# Side-chain swaps in a minibinder against a bacterial DUF7000 protein

The target is a bacterial DUF7000 domain-containing protein, possibly represented here by a single domain. The site spans several strands and their neighboring loops, with a mixture of aromatic, polar and charged side chains. The binder is a helical protein of 91 residues.

Target sequence: MKTLNEQIESYTQQLRRGEIQIAYKGILAFMGKLRAAFIKKYPHYDVSNIYPGYLDMSYFSLSTKSLKDQGLKIAIVYLHEKGSFEGWLSARNRDIARNYKLVLNNLSDEINIFHDQDNQDAIMECILIDTPDFEDQAQLINVIDQRVEKFVAAIINH

Starting binder: SRRIEPLEDVLFILQQAAIARNDQGVEEDEAGFYIRVKLGKLAARNPDIPDLEEIRDEAHRLMDAGKSVAEVVRELSPATERRLAEARRAA

Predicted structure:
């Protein structure tokens, strides 16, 4: 088992190349553009600030009036260790989540909808994009927007 | 002791949520979401360490009762430090 000093030295060696800092900044800058695009396209959605995270997950949430009235929202999450974007349907509290888990278990898998049992505070998850291409950010935004729109529609129309 | 590292992870999660609220402009709902997600995953990955699901459930209870992130952190951090001190004495 490595000591903390050994783990920190490995961390320092990787950071010395500068690549981690560039990548982290680029991911968060993209999330800023993505958030701005949602605000512009959906002026009636509630859109949160970005939580940058601790190299685990970076996210912001959005909610329509219908979802908000039901105590629901969708987090747009970048999972740094997975390298992918996911949409997470979440509830304000566990009572609401429990009610919707039973109802929504019958949703089809037509939009890459699934549920990670280790993610107990999400009712369900949707893959927005598994291998994002950050070199074409306009297209990346378009794909994520389309997948989020389909995810929201599936939830509302169940 | 197997309990030490996961209990240290609990304290780190609470600290990150507090920093997000106090210093980074993150809203209550989002910092609370971070706490619930991370404590939930930590407990799920360590089913043999009952401290973790107990702490997860207490965080949910406090938030369901309308407590702020600051209040949740203020209550759970000392409780977690007590569990951690006990774990270190038993090791």
């Amino acid at each position: 088992m490595k000591t903390l000093n050994e783990q920190i030295e490995s961390y320092t060696q990787q950071l010395r190349r500068g690549e981690i800092q560039i990548a982290y900044k680029g991911i968060l800058a993209f999330m800023g553009k993505l958030r701005a695009a949602f605000i512009k396209k959906y002026p009636h959605y509630d859109v949160s600030n970005i939580y940058p995270g601790y190299l685990d997950m970076s996210y912001f949430s959005l909610s329509t009036k219908s979802l908000k009235d039901q105590g629901l929202k969708i987090a747009i999450v970048y999972l740094h260790e997975k390298g992918s974007f996911e949409g997470w349907l979440s509830a304000r509290n566990r009572d609401i989540a429990r009610n919707y888990k039973l109802v929504l278990n019958n949703l089809s898998d037509e939009i890459n909808i699934f549920h990670d049992q280790d993610n107990q505070d999400a009712i369900m998850e949707c893959i927005l994009i598994d291998t994002p291409d950050f070199e074409d950010q306009a297209q990346l935004i378009n794909v994520i927007d389309q997948r989020v729109e389909k995810f929201v529609a599936a939830i509302i129309n169940h | 002791s197997r309990r030490i590292e996961p209990l240290e992870d609990v304290l780190f999660i609470l600290q990150q949520a507090a920093i997000a609220r106090n210093d980074q402009g993150v809203e209550e709902d989002e910092a609370g979401f971070y706490i619930r997600v991370k404590l939930g995953k930590l407990a799920a990955r360590n089913p043999d360490i009952p401290d973790l699901e107990e702490i997860r459930d207490e965080a949910h209870r406090l938030m369901d009762a309308g407590k702020s992130v600051a209040e949740v952190v203020r209550e759970l951090s000392p409780a977690t430090e007590r569990r951690l001190a006990e774990a270190r004495r038993a090791a």

All structures and binding outcomes here are computed rather than measured. Each round alters the current lead, the best design so far, and is compared with it. Swaps always refer to binder residues.

## Round 1: Q24->M + E30->S + K41->Q

In our computational screen, Q24->M + E30->S + K41->Q is predicted to weaken binding. In the starting design, binder E30 forms a salt bridge with target K73 and hydrogen-bonds to target S61, while binder K41 pairs with target D116. Loop residue Q24 only grazes the target. The variant cannot be placed reliably, but removing both charged partners is a plausible cause. The starting design remains the lead.

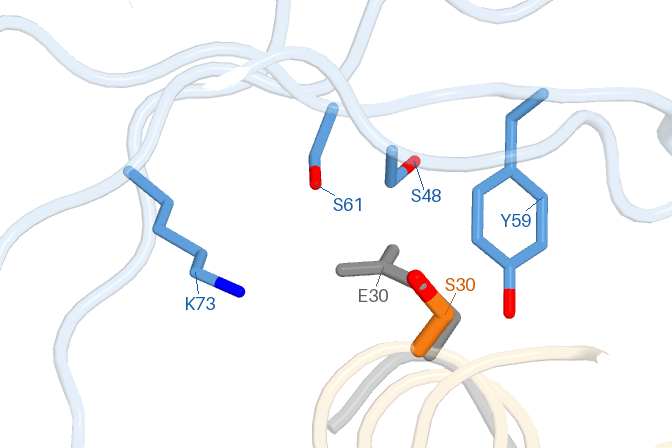
E30->S near target S48, Y59, S61 and K73, with the old side chain in gray, the new one in orange and target residues in blue. Dashes in these pictures mark polar contacts in a single prediction; a bond that most other predictions lack is treated as absent in the text.

## Round 2: A20->P + E30->R + F33->N

In the A20->P + E30->R + F33->N variant, the predicted hold on the target is much weaker. No dependable complex emerges, and each swap is suspect. Proline may distort helix 1 where it meets target Y51, and arginine brings a positive charge toward target K73. Asparagine removes the helix 2 ring that lies against target Y59, A75, W88 and S90. None is kept.

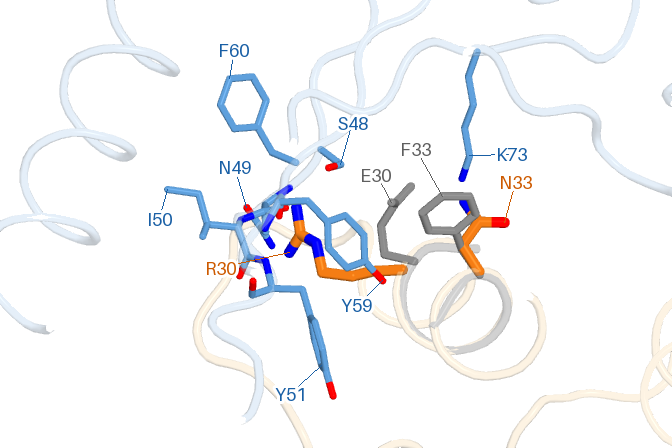
E30->R + F33->N laid onto the earlier design's pose, near target S48, Y51, Y59 and K73.

## Round 3: K38->L + D64->S

Due to K38->L + D64->S, the modelled interaction is severely undermined. Binder K38, on helix 2, forms a salt bridge with target D56, whereas D64, on helix 3, only brushes target N93. The variant's placement is uncertain. Leucine cannot pair with a carboxylate, which makes the lost positive charge the likelier explanation. The lead stands.

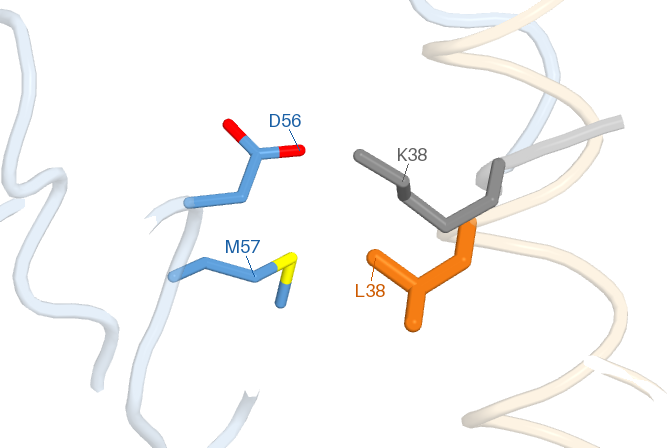
K38->L beside target D56 and M57.

## Round 4: F12->R + H60->E

Predicted affinity following F12->R + H60->E turns out about the same. On helix 1, arginine gives up the phenylalanine's contact with target Y54. On helix 3, where histidine rested against target R94, glutamate forms a salt bridge with R94, hydrogen-bonds to its backbone and touches target N93. It also sits near the like charge of target D121. Gains and costs may cancel, and the lead is unchanged.

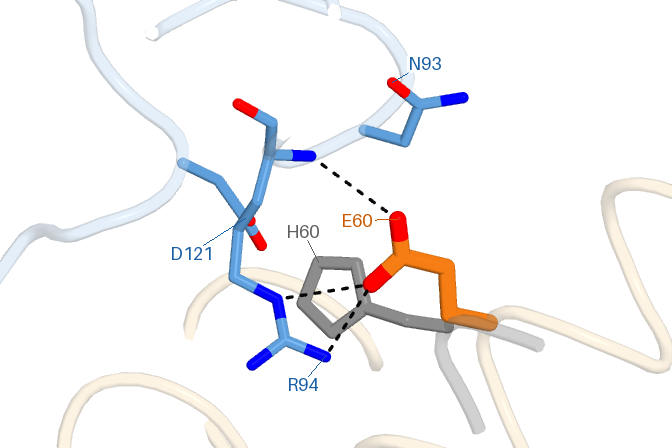
H60->E among target N93, R94 and D121.

## Round 5: V37->Q + K41->R

As a result of V37->Q + K41->R, predicted affinity is lost. Binder V37 sits against target M57 and W88, a nonpolar patch that probably suits glutamine poorly. Arginine preserves the charge of K41, one turn along helix 2, but may fit differently beside target D116 and N119. The model gives no trustworthy arrangement to check either idea, and both swaps are dropped.

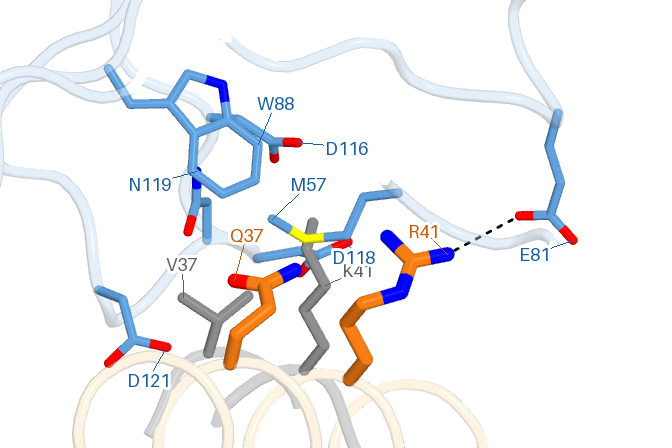
V37->Q + K41->R near target M57, W88, D116 and N119.

## Round 6: A20->I + D29->P + K38->I

According to the prediction, A20->I + D29->P + K38->I makes the binder far worse at holding the target. The complex is left unresolved. As in round 3, a nonpolar residue replaces the lysine that pairs with target D56. Isoleucine at binder position 20 could also crowd target Y51, and proline could disturb helix 2 near target K73. The starting design stays in place.

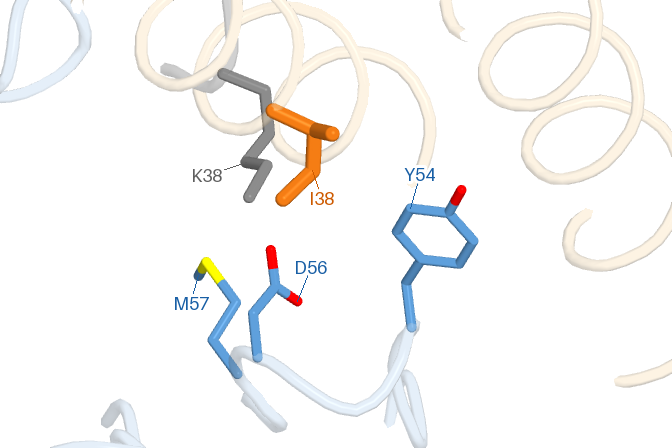
K38->I near target Y54, D56 and M57.

## Round 7: P6->N + K38->R + R56->Y

P6->N + K38->R + R56->Y is predicted to strengthen binding greatly. Binder R38 keeps the salt bridge with target D56 and also lies closely against that residue. On helix 3, binder R56 had hydrogen-bonded to target Q120. The tyrosine now rests against Q120 and hydrogen-bonds to target D121. Binder position 6 has no persistent contact in either form.

Nearby, binder G40 gains a backbone hydrogen bond to target Q120 and binder A44 settles against it, although binder K41 loses its bridge to target D116. A closer fit around the target's Q120 loop may explain the gain, but no swap is tested alone. All three enter the new lead.

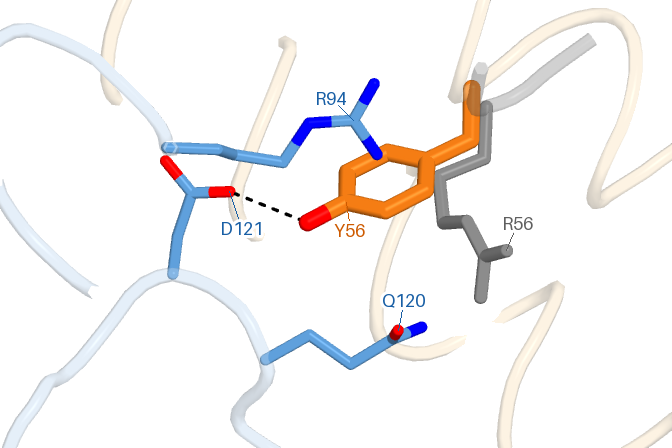
R56->Y beside target R94, Q120 and D121.

## Round 8: D29->E + G40->A + D64->S

With D29->E + G40->A + D64->S, the modelled hold is much weaker. Binder D29 and D64 lie at the fringe of the interface, while G40 approaches target Q120 closely enough to bond through its backbone. Even a methyl group might obstruct that approach, though the variant's position is too uncertain to confirm a clash. The current lead is retained.

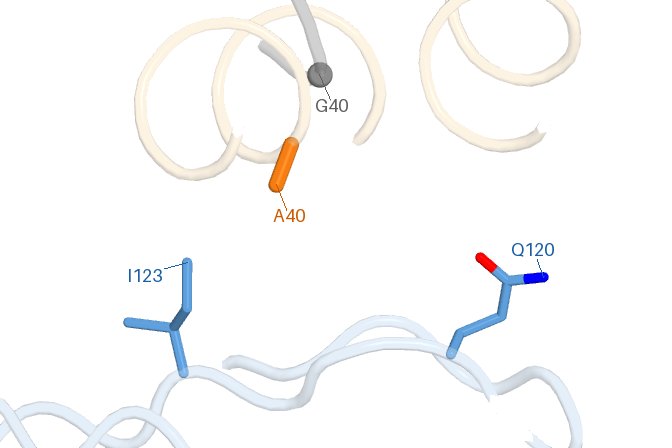
G40->A near target Q120 and I123.

## Round 9: I19->A + R36->L + D64->Y

Due to I19->A + R36->L + D64->Y, the predicted interaction is badly undermined. In the current lead, R36 on helix 2 forms a salt bridge with target D121, which leucine cannot supply. Tyrosine adds bulk near target N93, and trimming I19, which has no regular target contact, could affect the binder's own fold. No credible complex distinguishes these possibilities, and the swaps are discarded.

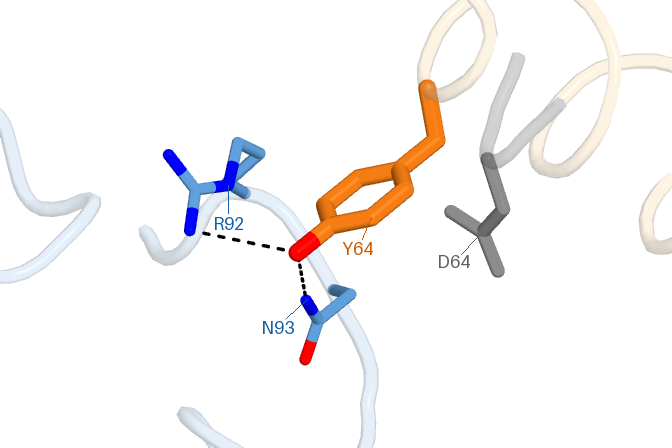
D64->Y near target R92 and N93.

## Round 10: D23->H + S68->T

Computed affinity following D23->H + S68->T turns out higher. Neither position, one on helix 1 and one in a loop, touches the target consistently before or after. Binder Q16 gains a backbone hydrogen bond with target Y51, so helix 1 may settle differently, but the contacts offer no direct explanation. Both swaps are carried forward.

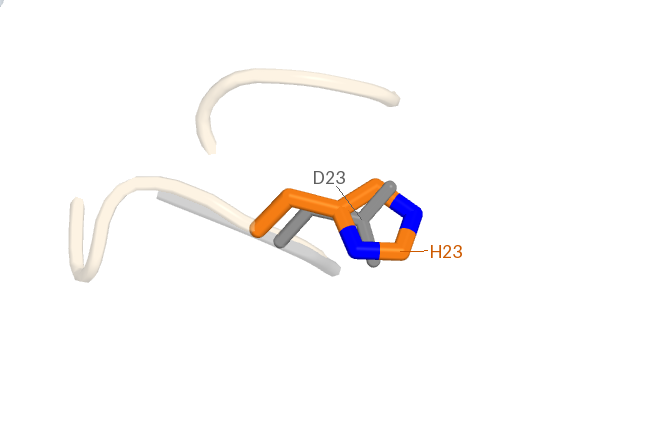
D23->H, with no target residue close enough to be drawn.

## Round 11: V26->M + Y56->H + D57->A

As a result of V26->M + Y56->H + D57->A, much predicted affinity is lost. Methionine preserves the binder loop's contact with target Y51. Histidine still touches target Q120 and hydrogen-bonds to target D121, but no longer lies against D121. Alanine removes the salt bridge from binder D57 to target R94.

Binder Q16, A20 and G25 also lose contacts with target Y51 and N49. New contacts, including a bridge from binder D29 to target K73, apparently fail to compensate. The lead stands.

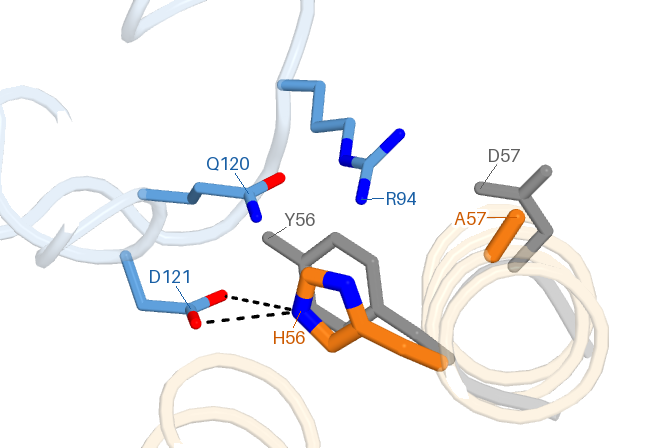
Y56->H + D57->A near target R94, Q120 and D121.

## Round 12: Y34->E + R45->N

According to the prediction, Y34->E + R45->N leaves the binder far worse at holding the target. Both positions lie on helix 2. Binder Y34 rests against target Y51 and hydrogen-bonds to target D56, while glutamate engages target Y59 instead. Asparagine gives up the salt bridge from R45 to target D118 and scarcely reaches it. Binder Q16, A20 and G25 again lose their contacts, suggesting a loosened grip on the target's Y51 loop. Neither swap is kept.

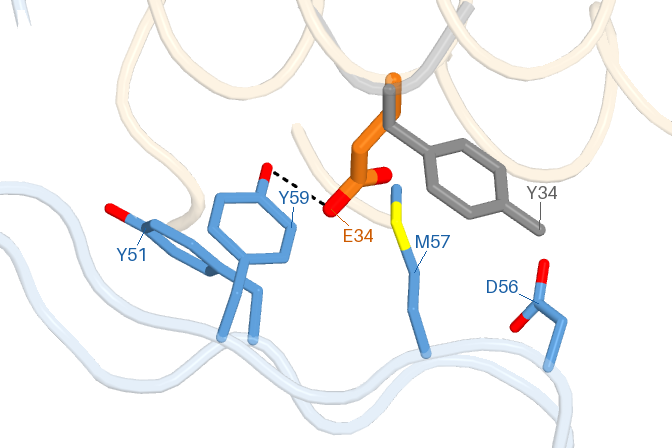
Y34->E among target Y51, D56, M57 and Y59.

## Round 13: A20->P + R38->Q + Y56->G

In the screen, A20->P + R38->Q + Y56->G is predicted to weaken binding sharply. The model finds no settled binding mode. Glutamine is polar but uncharged, so it cannot replace the salt bridge to target D56. Glycine removes the ring against target Q120 and D121, and proline again threatens helix 1. Any of these could contribute, and the lead is unchanged.

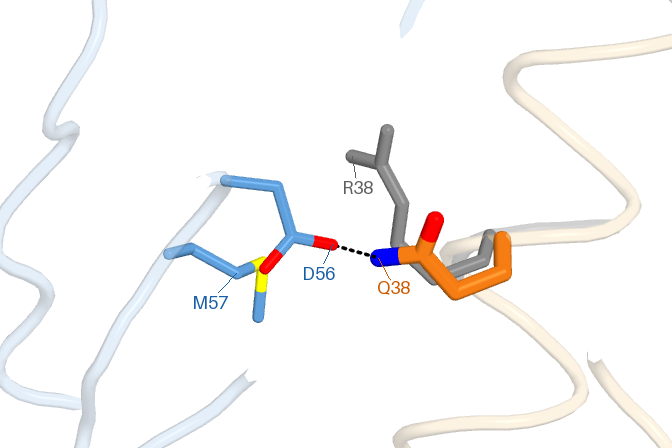
R38->Q beside target D56 and M57.

## Round 14: A18->L + M63->Q + R74->E

In the A18->L + M63->Q + R74->E variant, the predicted hold is stronger. These positions, on helices 1, 3 and 4, make no lasting target contact in either design. Binder E53 gains a hydrogen bond to target Q120, while binder E30 loses some contact with target Y59. An indirect effect on the binder's shape or charge is possible, but the contacts leave the cause open. This variant becomes the current lead.

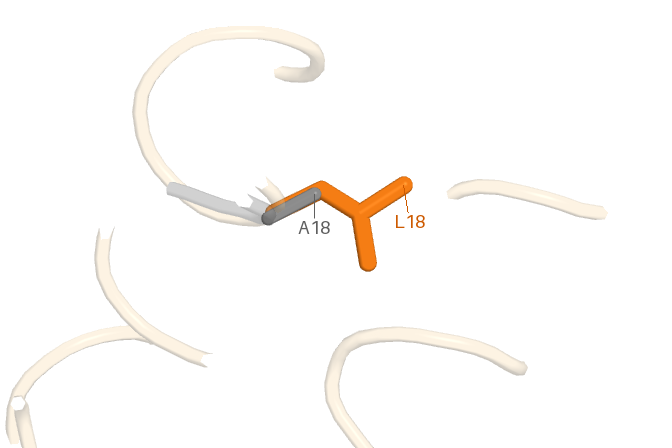
A18->L, which has no target residue near enough to show.

## Round 15: E27->Q + K41->G

Due to E27->Q + K41->G, the computed interaction is strongly undermined. Glutamine keeps the binder loop against target S48 and N49 and bonds to the N49 backbone, but loses the hydrogen bond to its side chain. Binder K41 had lain against target W88 and N119, whereas glycine only skims target D118. The bridge from binder R45 to D118 also disappears. Glycine may both leave a gap and loosen helix 2. The lead is retained.

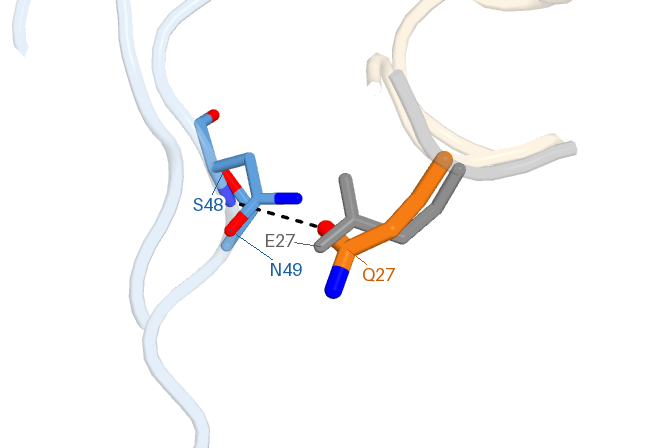
E27->Q beside target S48 and N49.

## Round 16: E30->D + G40->S + H60->L

Predicted affinity following E30->D + G40->S + H60->L turns out much lower. Aspartate preserves the links to target S61 and K73, and serine bonds to the backbone of target Q120. Leucine still touches target R94 but loses the hydrogen bond that histidine makes to target D121 in the current lead.

Binder E27 also loses its hydrogen bonds to target N49, and binder R36 its bridge to D121. The shorter acid or the added bulk at position 40 may shift the binder enough to strain these neighbors. The swaps are dropped.

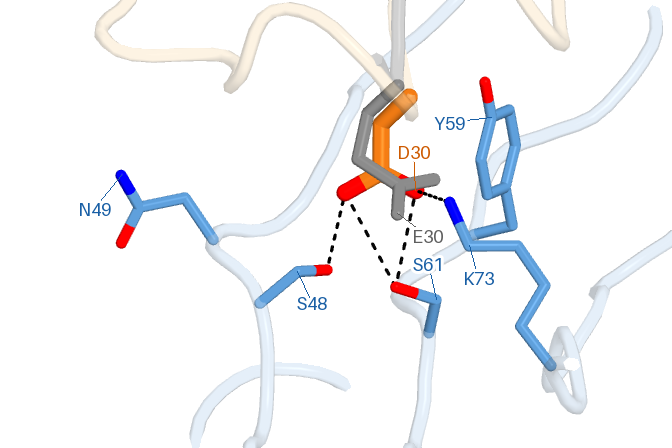
E30->D among target S48, N49, Y59, S61 and K73.

## Round 17: E30->V + Y34->W + D57->E

As a result of E30->V + Y34->W + D57->E, predicted affinity falls steeply. Valine keeps the backbone hydrogen bond with target Y59 but gives up the links to target S61 and K73. Tryptophan spreads over target Y51, G53 and Y54 without tyrosine's hydrogen bond to target D56. Binder E57 preserves the bridge to target R94. The added nonpolar contact seems not to repay the lost polar bonds, and the lead stands.

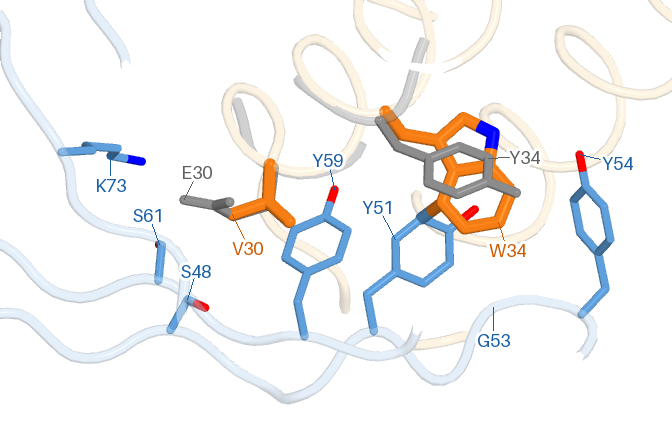
E30->V + Y34->W near target Y51, Y54, Y59, S61 and K73.

## The resulting design

The best design is the round 14 lead, which carries P6->N + A18->L + D23->H + K38->R + R56->Y + M63->Q + S68->T + R74->E. It is predicted to bind far better than the start, and its interface is modelled with confidence.

Final binder: SRRIENLEDVLFILQQALIARNHQGVEEDEAGFYIRVRLGKLAARNPDIPDLEEIYDEAHRLQDAGKTVAEVVEELSPATERRLAEARRAA

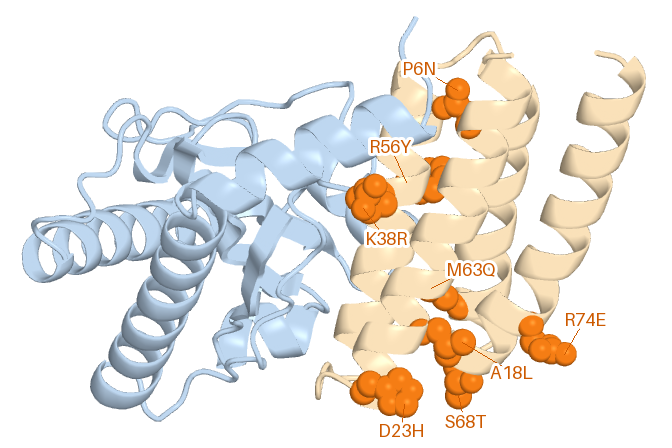
The final complex, with the target in pale blue, the binder in pale orange and side chains that differ from the start as orange spheres.

## What the predictions favor against this target

Every round combines swaps, so preferences at single positions are inferences. Helix 2 carries most of the interface. The predictions favor a nonpolar center there, with binder F33 against target Y59 and A75, and binder V37 against target M57 and W88. Matched charges surround it: binder E30 for target K73, R36 for target D121, R38 for target D56 and R45 for target D118. Binder Y34 supplies both a ring for target Y51 and a hydroxyl for target D56.

At one edge, small A20 and the binder's G25 to E27 loop meet target Y51 and N49. At the other, the models favor binder G40 and Y56 beside target Q120, K41 along target W88 and N119, and D57 opposite target R94. Binder position 60 appears to accept histidine or glutamate.

The predictions argue against uncharged residues at binder position 38, polar replacements for F33 or V37, any added bulk at G40, and proline at positions 20 or 29. Even conservative changes, such as shortening E30 to aspartate, appear in variants expected to bind less well. Positions away from the target are still worth varying, since two predicted gains involve only such residues.